Target: MKRAALSFALALGCLASVPAGAQAPEPTLSAALQDKTTVGKARLRYWGFDVYDASLWALPGFDIGRFENQRFGLELAYLRDFKGADIAERSIDEMKGLATIEPAQATRWTQAMSKLFPDVKRGDRITGVHVPGSGARFYLNGRLLGEVADDAFSRLFFGIWLSPKTSQPRMRENLIQNIAGATRTP
Starting antibody, heavy and light variable domains: VH: QVQLVQSGAEVKKPGASVKVSCKVSGYTSALREIHWVRQAPGKGLEWMGGFNRIFDGAIYAQKFQGRVTMTEDTSTDTAYMELSSLRSEDTAVYYCATGKFFGSNSVYFDPWGRGTLVTVSS VL: QSALTQPPSASGSPGQSVTISCTGTSSNIGGYYYVSWYQQHPGKAPKLMIYEDSKRPSGVPDRFSGSKSGNTASLTVSGLQAEDEADYYCSSFTSDGTRLVFGTGTKVTVL

Modelled complex:
Amino acid sequence: MKRAALSFALALGCLASVPAGAQAPEPTLSAALQDKTTVGKARLRYWGFDVYDASLWALPGFDIGRFENQRFGLELAYLRDFKGADIAERSIDEMKGLATIEPAQATRWTQAMSKLFPDVKRGDRITGVHVPGSGARFYLNGRLLGEVADDAFSRLFFGIWLSPKTSQPRMRENLIQNIAGATRTP
Amino acid sequence: QVQLVQSGAEVKKPGASVKVSCKVSGYTSALREIHWVRQAPGKGLEWMGGFNRIFDGAIYAQKFQGRVTMTEDTSTDTAYMELSSLRSEDTAVYYCATGKFFGSNSVYFDPWGRGTLVTVSS
Amino acid sequence: QSALTQPPSASGSPGQSVTISCTGTSSNIGGYYYVSWYQQHPGKAPKLMIYEDSKRPSGVPDRFSGSKSGNTASLTVSGLQAEDEADYYCSSFTSDGTRLVFGTGTKVTVL
């Protein structure tokens, strides 16, 4: 519940240097992905349970081998209900499968995701937008949830789906199979 | 830290059912799974199925389809495996085990319960 | 379907190495699900020794190592000790993610 604050308290503070690509997040997904189209789709199944449908939104010519250097969106249309805290926990566990993460950093990233990720119901869509050099911006049903302004986080987070080291190579293969330069996994 | 405490040994007649419990104590992830594995005397390990509380659902080994039900009571953190239409070849130690998820291709069991001996005899 | 095939026994003297094979098909070990290995002493529950093909849980000595190539996984126990005498089982999920399969088991004897 937001209340309009009538008090203006201006504190003299150091304006933090804002890295390249740290512009304010777009308030809507349509604005964030206005020049992107769906270039891949796949369903995640786990233990035979349908979890979500993933859609990759990018420019034509998206290079999967260098995905970390390109802006894109990854939309998850959930097929089951999940608690946001469980989504965050699963995400950090998947990220740890891609690279060694210092324990303190893993804690900070898990906390950031837990604050951002809402509980979802079947039919809800969470979209992450990778902004190279800046971080990840998250949208629920087209509206901004917030961002993790950390490029290292964003590279590993989207690596869950797009890295050759993903724990879900069949899903990755289906997601990228129609992208030029894609490598098929045997 | 996580411990699985199973119900005690049971003796059953052919045609009966058995319901084995597995209480989870200590901290565990909401993403945990409880699997059931049995071992007949002198034989190897045989996976029966598993239950996932997030999906509120189970997967069963084909051999046990129609005879096994796996459930969990979230208010008591207790998993159950019920096997019906018992036969003498169902005599075995029945283990519950926690599935661990590190990189979702990975289903492995740690820790295990101590086992519940079920003896089916006439 | 079929259990993963392991040799029924293996043996070695203290200090030697023993390697246990676990052979499946492209529909299980040769797929994308990882292999795990379990040690079982008589009358005890199995204990996880190796997960994700080659990783050791905390508390498992580094003389236990795992590997996988194609449709075959291997567990190597180096520097054999008397306490390593046990049954060993591999496991893998099927490539479609719907069933878990254990190996037939290998009894390791320390001579």
């Amino acid at each position: 519940m937001k209340r309009a604050a009538l008090s203006f308290a201006l504190a003299l503070g150091c304006l933090a240097s804002v890295p390249a690509g740290a512009q304010a997040p777009e308030p809507t997904l349509s604005a964030a992905l206005q020049d992107k189209t769906t270039v891949g789709k796949a369903r995640l199944r786990y233990w035979g349970f349908d979890v979500y449908d993933a859609s990759l939104w990018a420019l034509p010519g998206f290079d999967i081998g260098r995905f970390e250097n390109q802006r894109f969106g990854l939309e998850l249309a959930y097929l089951r209900d999940f608690k946001g805290a469980d989504i965050a926990e699963r995400s950090i566990d998947e990220m740890k499968g891609l690279a060694t993460i210092e324990p303190a950093q893993a804690t900070r990233w898990t906390q950031a995701m837990s604050k951002l990720f809402p509980d979802v119901k079947r039919g809800d869509r969470i979209t992450g937008v990778h902004v190279p050099g800046s971080g990840a911006r998250f949208y629920l049903n087209g509206r901004l949830l917030g961002e993790v302004a950390d490029d290292a986080f964003s590279r590993l987070f989207f690596g869950i789906w797009l890295s050759p080291k993903t724990s879900q190579p069949r899903m990755r293969e289906n997601l990228i199979q129609n992208i030029a330069g894609a490598t098929r996994t045997p | 830290q996580v411990q699985l405490v199973q119900s005690g040994a049971e003796v059953k007649k052919p045609g009966a059912s058995v319901k084995v419990s597995c209480k989870v104590s200590g901290y565990t992830s909401a993403l945990r799974e409880i699997h059931w594995v049995r071992q007949a005397p002198g034989k190897g390990l045989e996976w029966m199925g598993g239950f996932n509380r997030i999906f509120d659902g189970a997967i069963y080994a084909q051999k046990f389809q129609g005879r096994v039900t796996m459930t969990e009571d979230t208010s008591t953190d207790t998993a159950y495996m019920e096997l019906s239409s018992l036969r003498s070849e169902d005599t075995a130690v029945y283990y519950c085990a926690t599935g661990k998820f590190f990189g979702s291709n990975s289903v492995y069991f740690d820790p295990w319960g101590r086992g519940t001996l079920v003896t089916v005899s006439s | 379907q079929s259990a993963l095939t392991q040799p029924p026994s293996a043996s070695g003297s203290p200090g030697q190495s023993v390697t246990i094979s676990c052979t499946g098909t492209s529909s299980n070990i040769g797929g994308y699900y990882y292999v795990s290995w379990y040690q079982q002493h008589p009358g005890k529950a199995p204990k996880l020794m190796i997960y994700e093909d080659s990783k050791r849980p905390s508390g498992v000595p580094d003389r236990f190592s795992g590997s996988k190539s194609g449709n075959t996984a291997s567990l190597t126990v180096s520097g054999l000790q008397a306490e390593d005498e046990a049954d060993y089982y591999c496991s893998s999920f099927t490539s479609d993610g719907t069933r878990l399969v254990f190996g037939t088991g290998t009894k390791v004897t320390v001579l």

The target is a chalcone isomerase domain-containing protein from Pseudomonadota. Residues are numbered sequentially along each chain as shown, not by an antibody scheme. The structures and the outcomes were both computed, and no experiment stands behind either.

The site combined three surfaces. A strand region offered Y46, F49 and V51, with W47 in a neighboring loop. Helices presented the acids D86, E89, D93 and E94 around the basic R90. A further stretch, S167 to R170, supplied polar groups and a proline. In the starting model, heavy-chain CDR-H2 covered the strand region, CDR-H1 reached E89, and CDR-H3 lay between Y46 and S167. Light-chain Y32 touched P169 and R170, while light-chain F93 met target W47.

Design 1: heavy-chain E33→I and light-chain Y32→V

This pair of swaps brought a predicted loss, so the starting antibody remained the parent sequence. In CDR-H1, E33 had hydrogen-bonded to target Y46 and touched W47; in CDR-L1, Y32 had rested on P169 and R170. Neither replacement could be placed reliably. The pair removed a hydrogen-bonding side chain and an aromatic ring, which may explain the loss, but the design cannot say which mattered more.

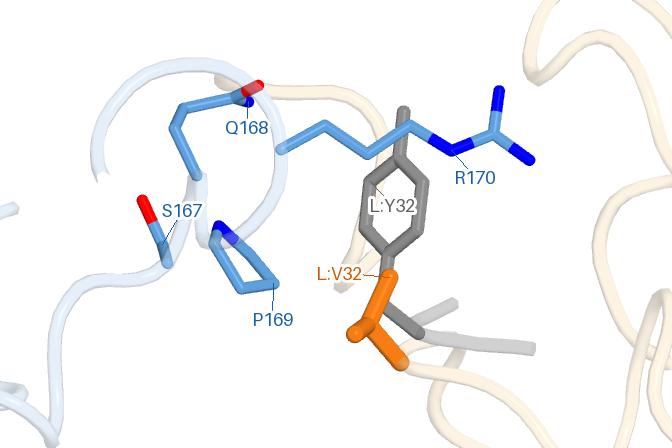
Light-chain Y32→V, with the old side chain in gray, the new one in orange and target S167, Q168, P169 and R170 in blue, laid onto the earlier pose. The close-ups each come from a single predicted structure, whose polar contacts are dashed; a bond that most other predictions lack is treated as absent in the text.

Design 2: heavy-chain N52→L

Here the swap was predicted to be advantageous, and L52 entered the parent sequence. N52, in CDR-H2, had touched only target W47; leucine reached both Y46 and W47. Heavy-chain W47, a framework residue, also gained contact with target W47. In exchange, heavy-chain E33 lost its contact with that tryptophan and F55 its backbone hydrogen bond to R80. A nonpolar side chain probably suited these aromatic neighbors better than a polar amide.

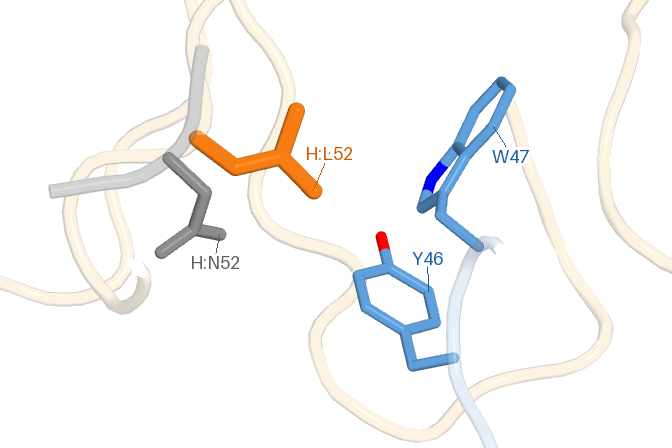
Heavy-chain N52→L beside target Y46 and W47.

Design 3: heavy-chain F55→W

A predicted loss followed, and the parent sequence kept F55. This CDR-H2 phenylalanine lay against target Y46, F49, V51 and R80, and tryptophan touched the same four. Light-chain Y32 gained contact with E173 and light-chain Y34 with P169, while heavy-chain L31 lost E89. The contacts do not account for the result; the larger ring may simply have fitted less well.

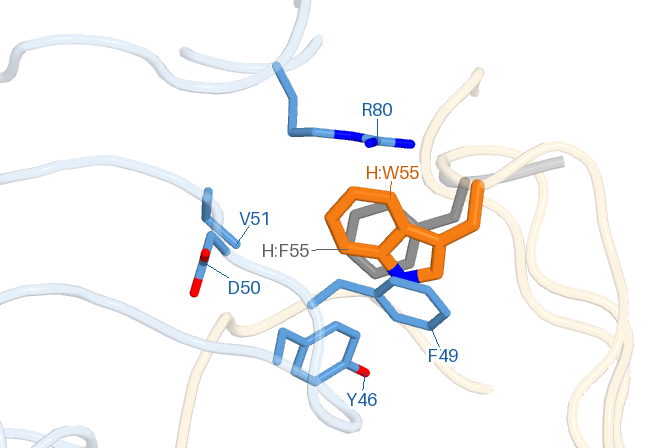
Heavy-chain F55→W against target Y46, F49, D50, V51 and R80.

Design 4: heavy-chain F55→H

Histidine at the same position was also predicted to be damaging, so F55 stayed. Of the four target residues phenylalanine had touched, only F49 remained in contact. Nearby, heavy-chain S29 exchanged its hydrogen bond to E89 for one to D86, and L31 left E89 for F82. Heavy-chain F101 gained V51, but light-chain Y32 lost P169. Histidine's smaller, more polar ring was probably a poorer match for this largely nonpolar patch.

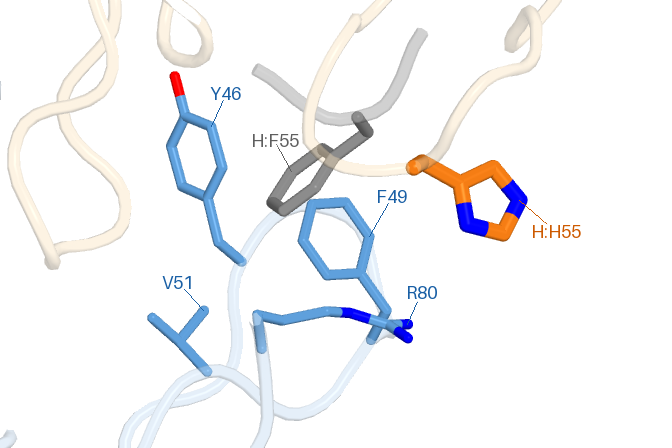
Heavy-chain F55→H near target Y46, F49, V51 and R80.

Design 5: light-chain Y32→N

The prediction was again a loss, and the parent sequence retained Y32. Tyrosine had covered P169 and R170; asparagine kept only a marginal contact with P169. With this swap made alone, the likely reason is the loss of a large aromatic side chain, for which a small polar one did not compensate.

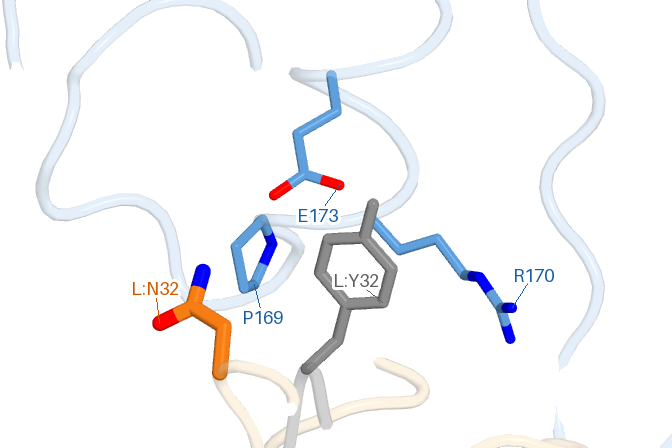
Light-chain Y32→N with target P169, R170 and E173.

Design 6: heavy-chain G103→L

This swap in CDR-H3 was predicted to be tolerated, with no clear change, and G103 was kept. The glycine had made a backbone hydrogen bond to target Q168. Leucine lost it and gained only slight contacts with R90, E94 and S167. Those weak contacts may roughly have offset the missing bond.

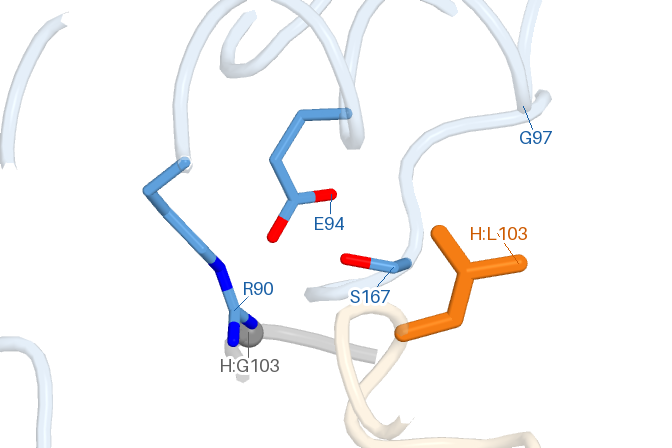
Heavy-chain G103→L near target R90, E94, G97 and S167, with the old binder laid onto the new pose.

Design 7: heavy-chain F55→S

Serine brought a large predicted loss, leaving F55 in the parent sequence. Contacts with target Y46, V51 and R80 disappeared, and only F49 was still touched. Heavy-chain S29 and the backbone of A30 formed hydrogen bonds to D86, but S29 gave up its bond to E89, and L31 moved from E89 to F82. Serine is small and polar, so it probably left much of the nonpolar patch uncovered.

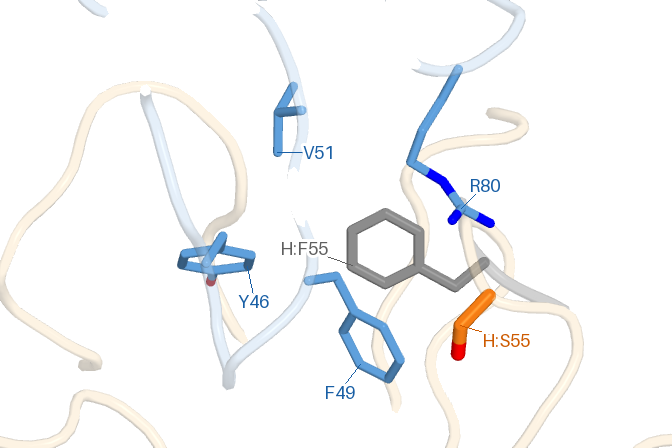
Heavy-chain F55→S at target Y46, F49, V51 and R80.

Design 8: light-chain F93→L

For this CDR-L3 swap the model gave a predicted gain, and L93 joined L52 in the parent sequence. Both phenylalanine and leucine rested on target W47, and no other contact changed. The contact list therefore does not explain the improvement. It shows only that an aromatic ring was not required here.

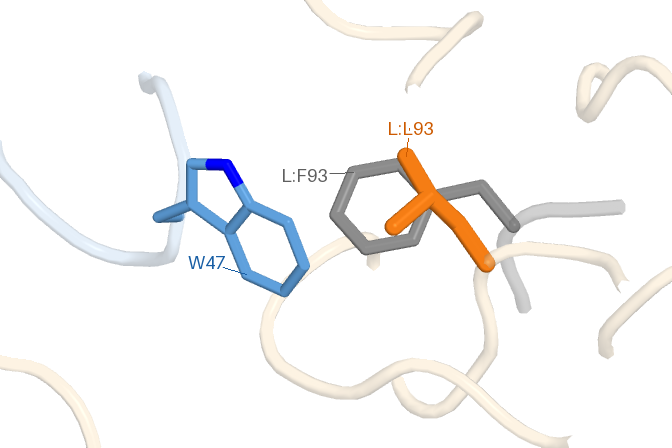
Light-chain F93→L facing target W47.

Design 9: heavy-chain I54→G

The predicted loss was large, and the parent sequence kept I54. In CDR-H2, isoleucine had touched target F82. Glycine lost that contact and made a backbone hydrogen bond to R80, while the whole binding pose shifted. Heavy-chain E33 and the backbone of light-chain T98 gained contacts with target W47, but S29 and L31 both lost E89, and heavy-chain W47 lost target W47. Removing the nonpolar side chain probably cost more than the new bonds returned.

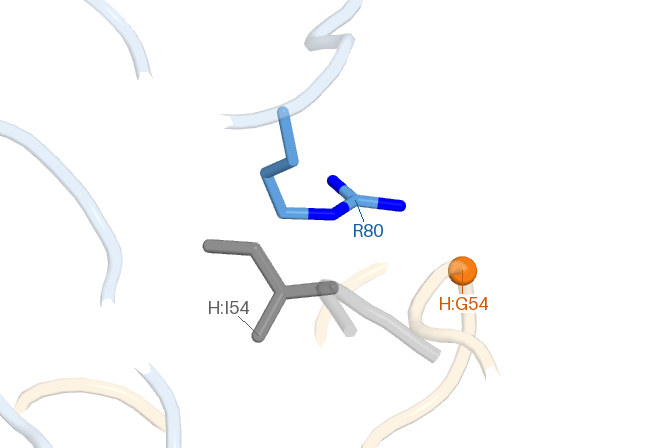
Heavy-chain I54→G near target R80, with the old binder laid onto the new pose.

Design 10: heavy-chain G103→D

Aspartate was predicted to be strongly damaging, so G103 remained. The glycine had only brushed target Y46, R90, E94 and S167, whereas aspartate settled against S167. More contact did not mean a better prediction. A likely reason is charge: the new side chain was negative, in a region that already held the acidic E94.

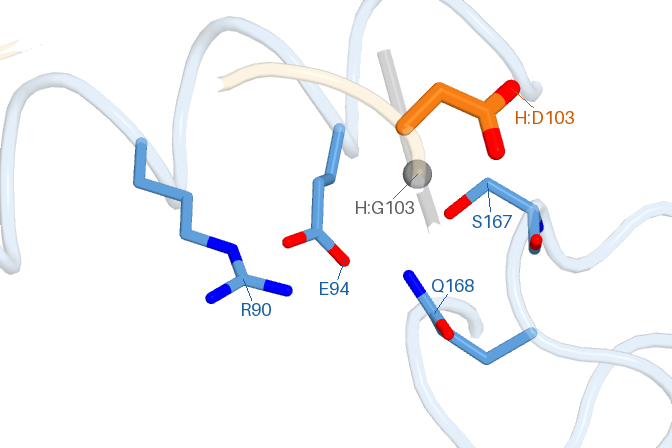
Heavy-chain G103→D among target R90, E94, S167 and Q168.

Design 11: heavy-chain G103→S

With serine the prediction was essentially level, and the parent sequence again kept G103. Serine made only slight contacts with target Y46, S167 and Q168. Heavy-chain F101 lost Y46 and R90, and light-chain Y33 lost a hydrogen bond to R170, yet the outcome barely moved. A small, uncharged side chain seems to have been acceptable here, although the contacts do not show what balanced those losses.

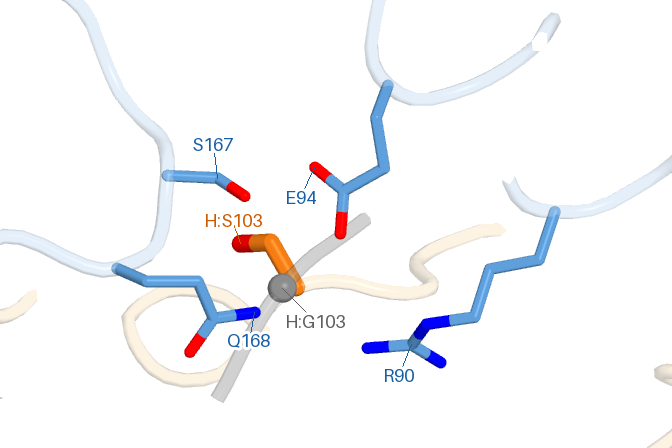
Heavy-chain G103→S near target R90, E94, S167 and Q168.

Design 12: heavy-chain F102→I

This CDR-H3 swap gave a predicted gain, and I102 was carried forward. Phenylalanine had only grazed target G97 and S167. Isoleucine lay against D93 and E94, and its backbone hydrogen-bonded to R90. Neighboring K100 gained salt bridges with E89 and D93 and a backbone hydrogen bond to Y46; A30 lost its contact with D86. The smaller side chain may have let the loop sit more favorably against the helix.

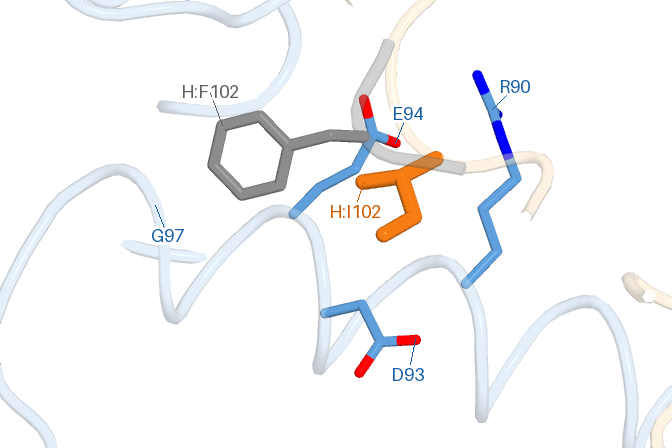
Heavy-chain F102→I beside target R90, D93, E94 and G97.

Design 13: heavy-chain G103→N and S104→P

Together these CDR-H3 swaps were predicted to be advantageous, and both entered the parent sequence. G103 and S104 had made only slight contacts. N103 now rested on target S167, and P104 on L44 and Q168. Nearby, the side chain of N105 hydrogen-bonded to the backbone of S167, and V107 touched Y46. The costs were K100's backbone bond to Y46, N105's contact with P169 and light-chain Y34's bond to the backbone of T166. The fuller contacts probably helped, but the two swaps were not separated.

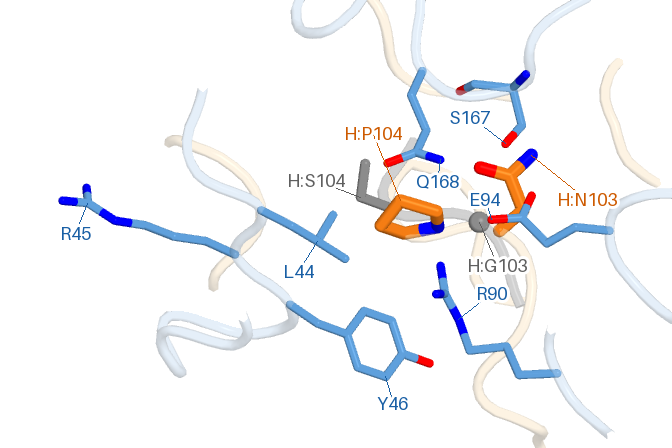
Heavy-chain G103→N and S104→P with target L44, R45, Y46, R90, E94, S167 and Q168.

Design 14: heavy-chain F55→L

Leucine produced a large predicted loss, and F55 stayed once more. Phenylalanine now touched target Y46, F49, V51, R80 and F82; leucine kept only F49 and R80. Heavy-chain L52 also lost F49, and V107 lost Y46. Leucine is nonpolar but smaller and not aromatic, so hydrophobic character alone was probably not enough.

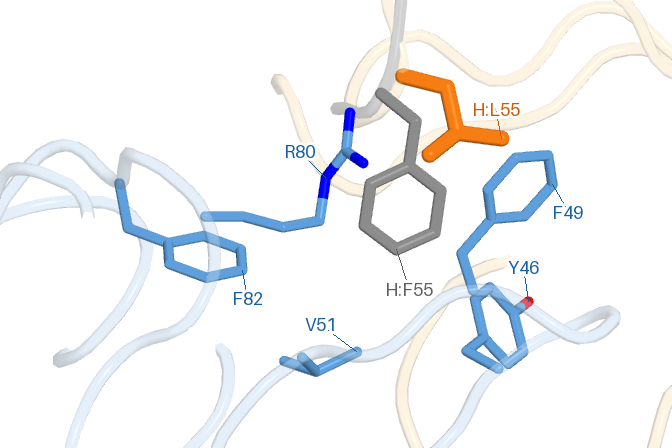
Heavy-chain F55→L against target Y46, F49, V51, R80 and F82.

Design 15: heavy-chain I102→Y and light-chain L93→W

The combined swaps were predicted to be severely damaging, and neither was kept. Y102 retained the backbone hydrogen bond to R90 and contact with E94, lost D93, and gained both contact and a hydrogen bond with S167. W93 still rested on target W47. Elsewhere, L52 and P104 gained Y46, as did K100 through a backbone hydrogen bond, but F55 lost F82, and P104 lost L44 and Q168. Added bulk may have disturbed the fit, though the contacts do not settle it or divide the blame.

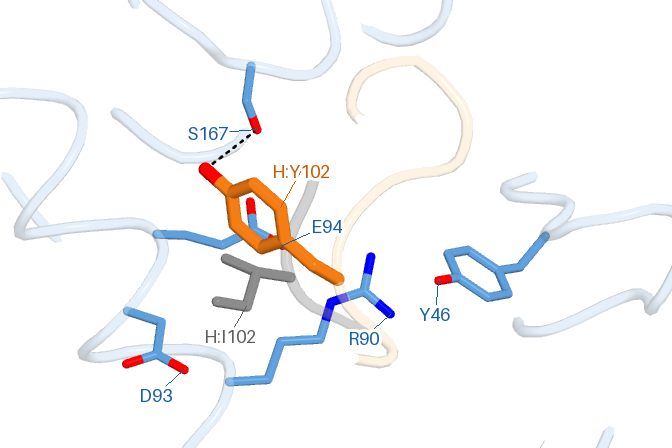
Heavy-chain I102→Y near target Y46, R90, D93, E94 and S167.

The best design

The last parent sequence was the best overall, with a large predicted gain over the starting antibody. It carried heavy-chain N52→L, F102→I, G103→N and S104→P, and light-chain F93→L.

Final antibody: VH: QVQLVQSGAEVKKPGASVKVSCKVSGYTSALREIHWVRQAPGKGLEWMGGFLRIFDGAIYAQKFQGRVTMTEDTSTDTAYMELSSLRSEDTAVYYCATGKFINPNSVYFDPWGRGTLVTVSS VL: QSALTQPPSASGSPGQSVTISCTGTSSNIGGYYYVSWYQQHPGKAPKLMIYEDSKRPSGVPDRFSGSKSGNTASLTVSGLQAEDEADYYCSSLTSDGTRLVFGTGTKVTVL

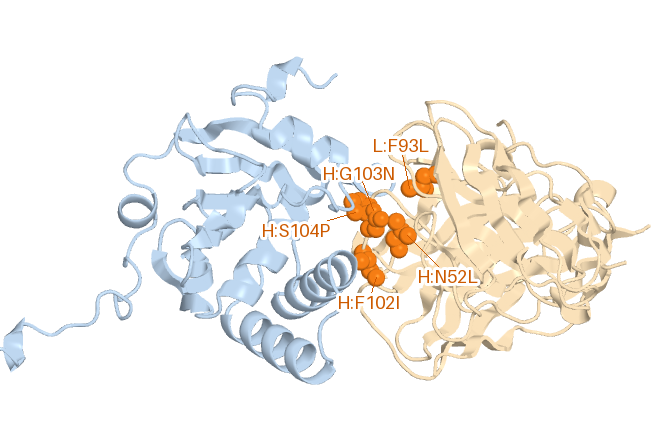
The whole final complex, with the target in pale blue, the binder in pale orange and the changed side chains as orange spheres.

What this target wants from a binder

The predictions favor a nonpolar CDR-H2 over the target's strand region. Heavy-chain position 55 needed phenylalanine, which spanned Y46, F49, V51, R80 and F82; tryptophan, histidine, serine and leucine all did worse. Position 52 gained from leucine near W47, and position 54 should keep a nonpolar side chain for F82 rather than glycine.

Against the acidic helix, the final model paired heavy-chain K100 with E89 and D93, while I102 lay against D93 and E94. K100 itself was never varied, so its value is inferred from contacts. Isoleucine was favored over phenylalanine at 102; tyrosine is doubtful there, having been tried only alongside another swap.

Position 103 accepted leucine or serine without clear benefit, but aspartate is best avoided beside E94. Asparagine at 103 and proline at 104 worked as a pair, with their separate contributions unknown.

On the light chain, the predictions favor tyrosine at 32 for P169 and R170, and asparagine was a poor substitute. At 93, leucine was preferred to phenylalanine against target W47, while tryptophan's own effect remains unresolved. Heavy-chain E33 probably deserves keeping for its bond to Y46, but it was changed only together with light-chain Y32, so that advice is tentative.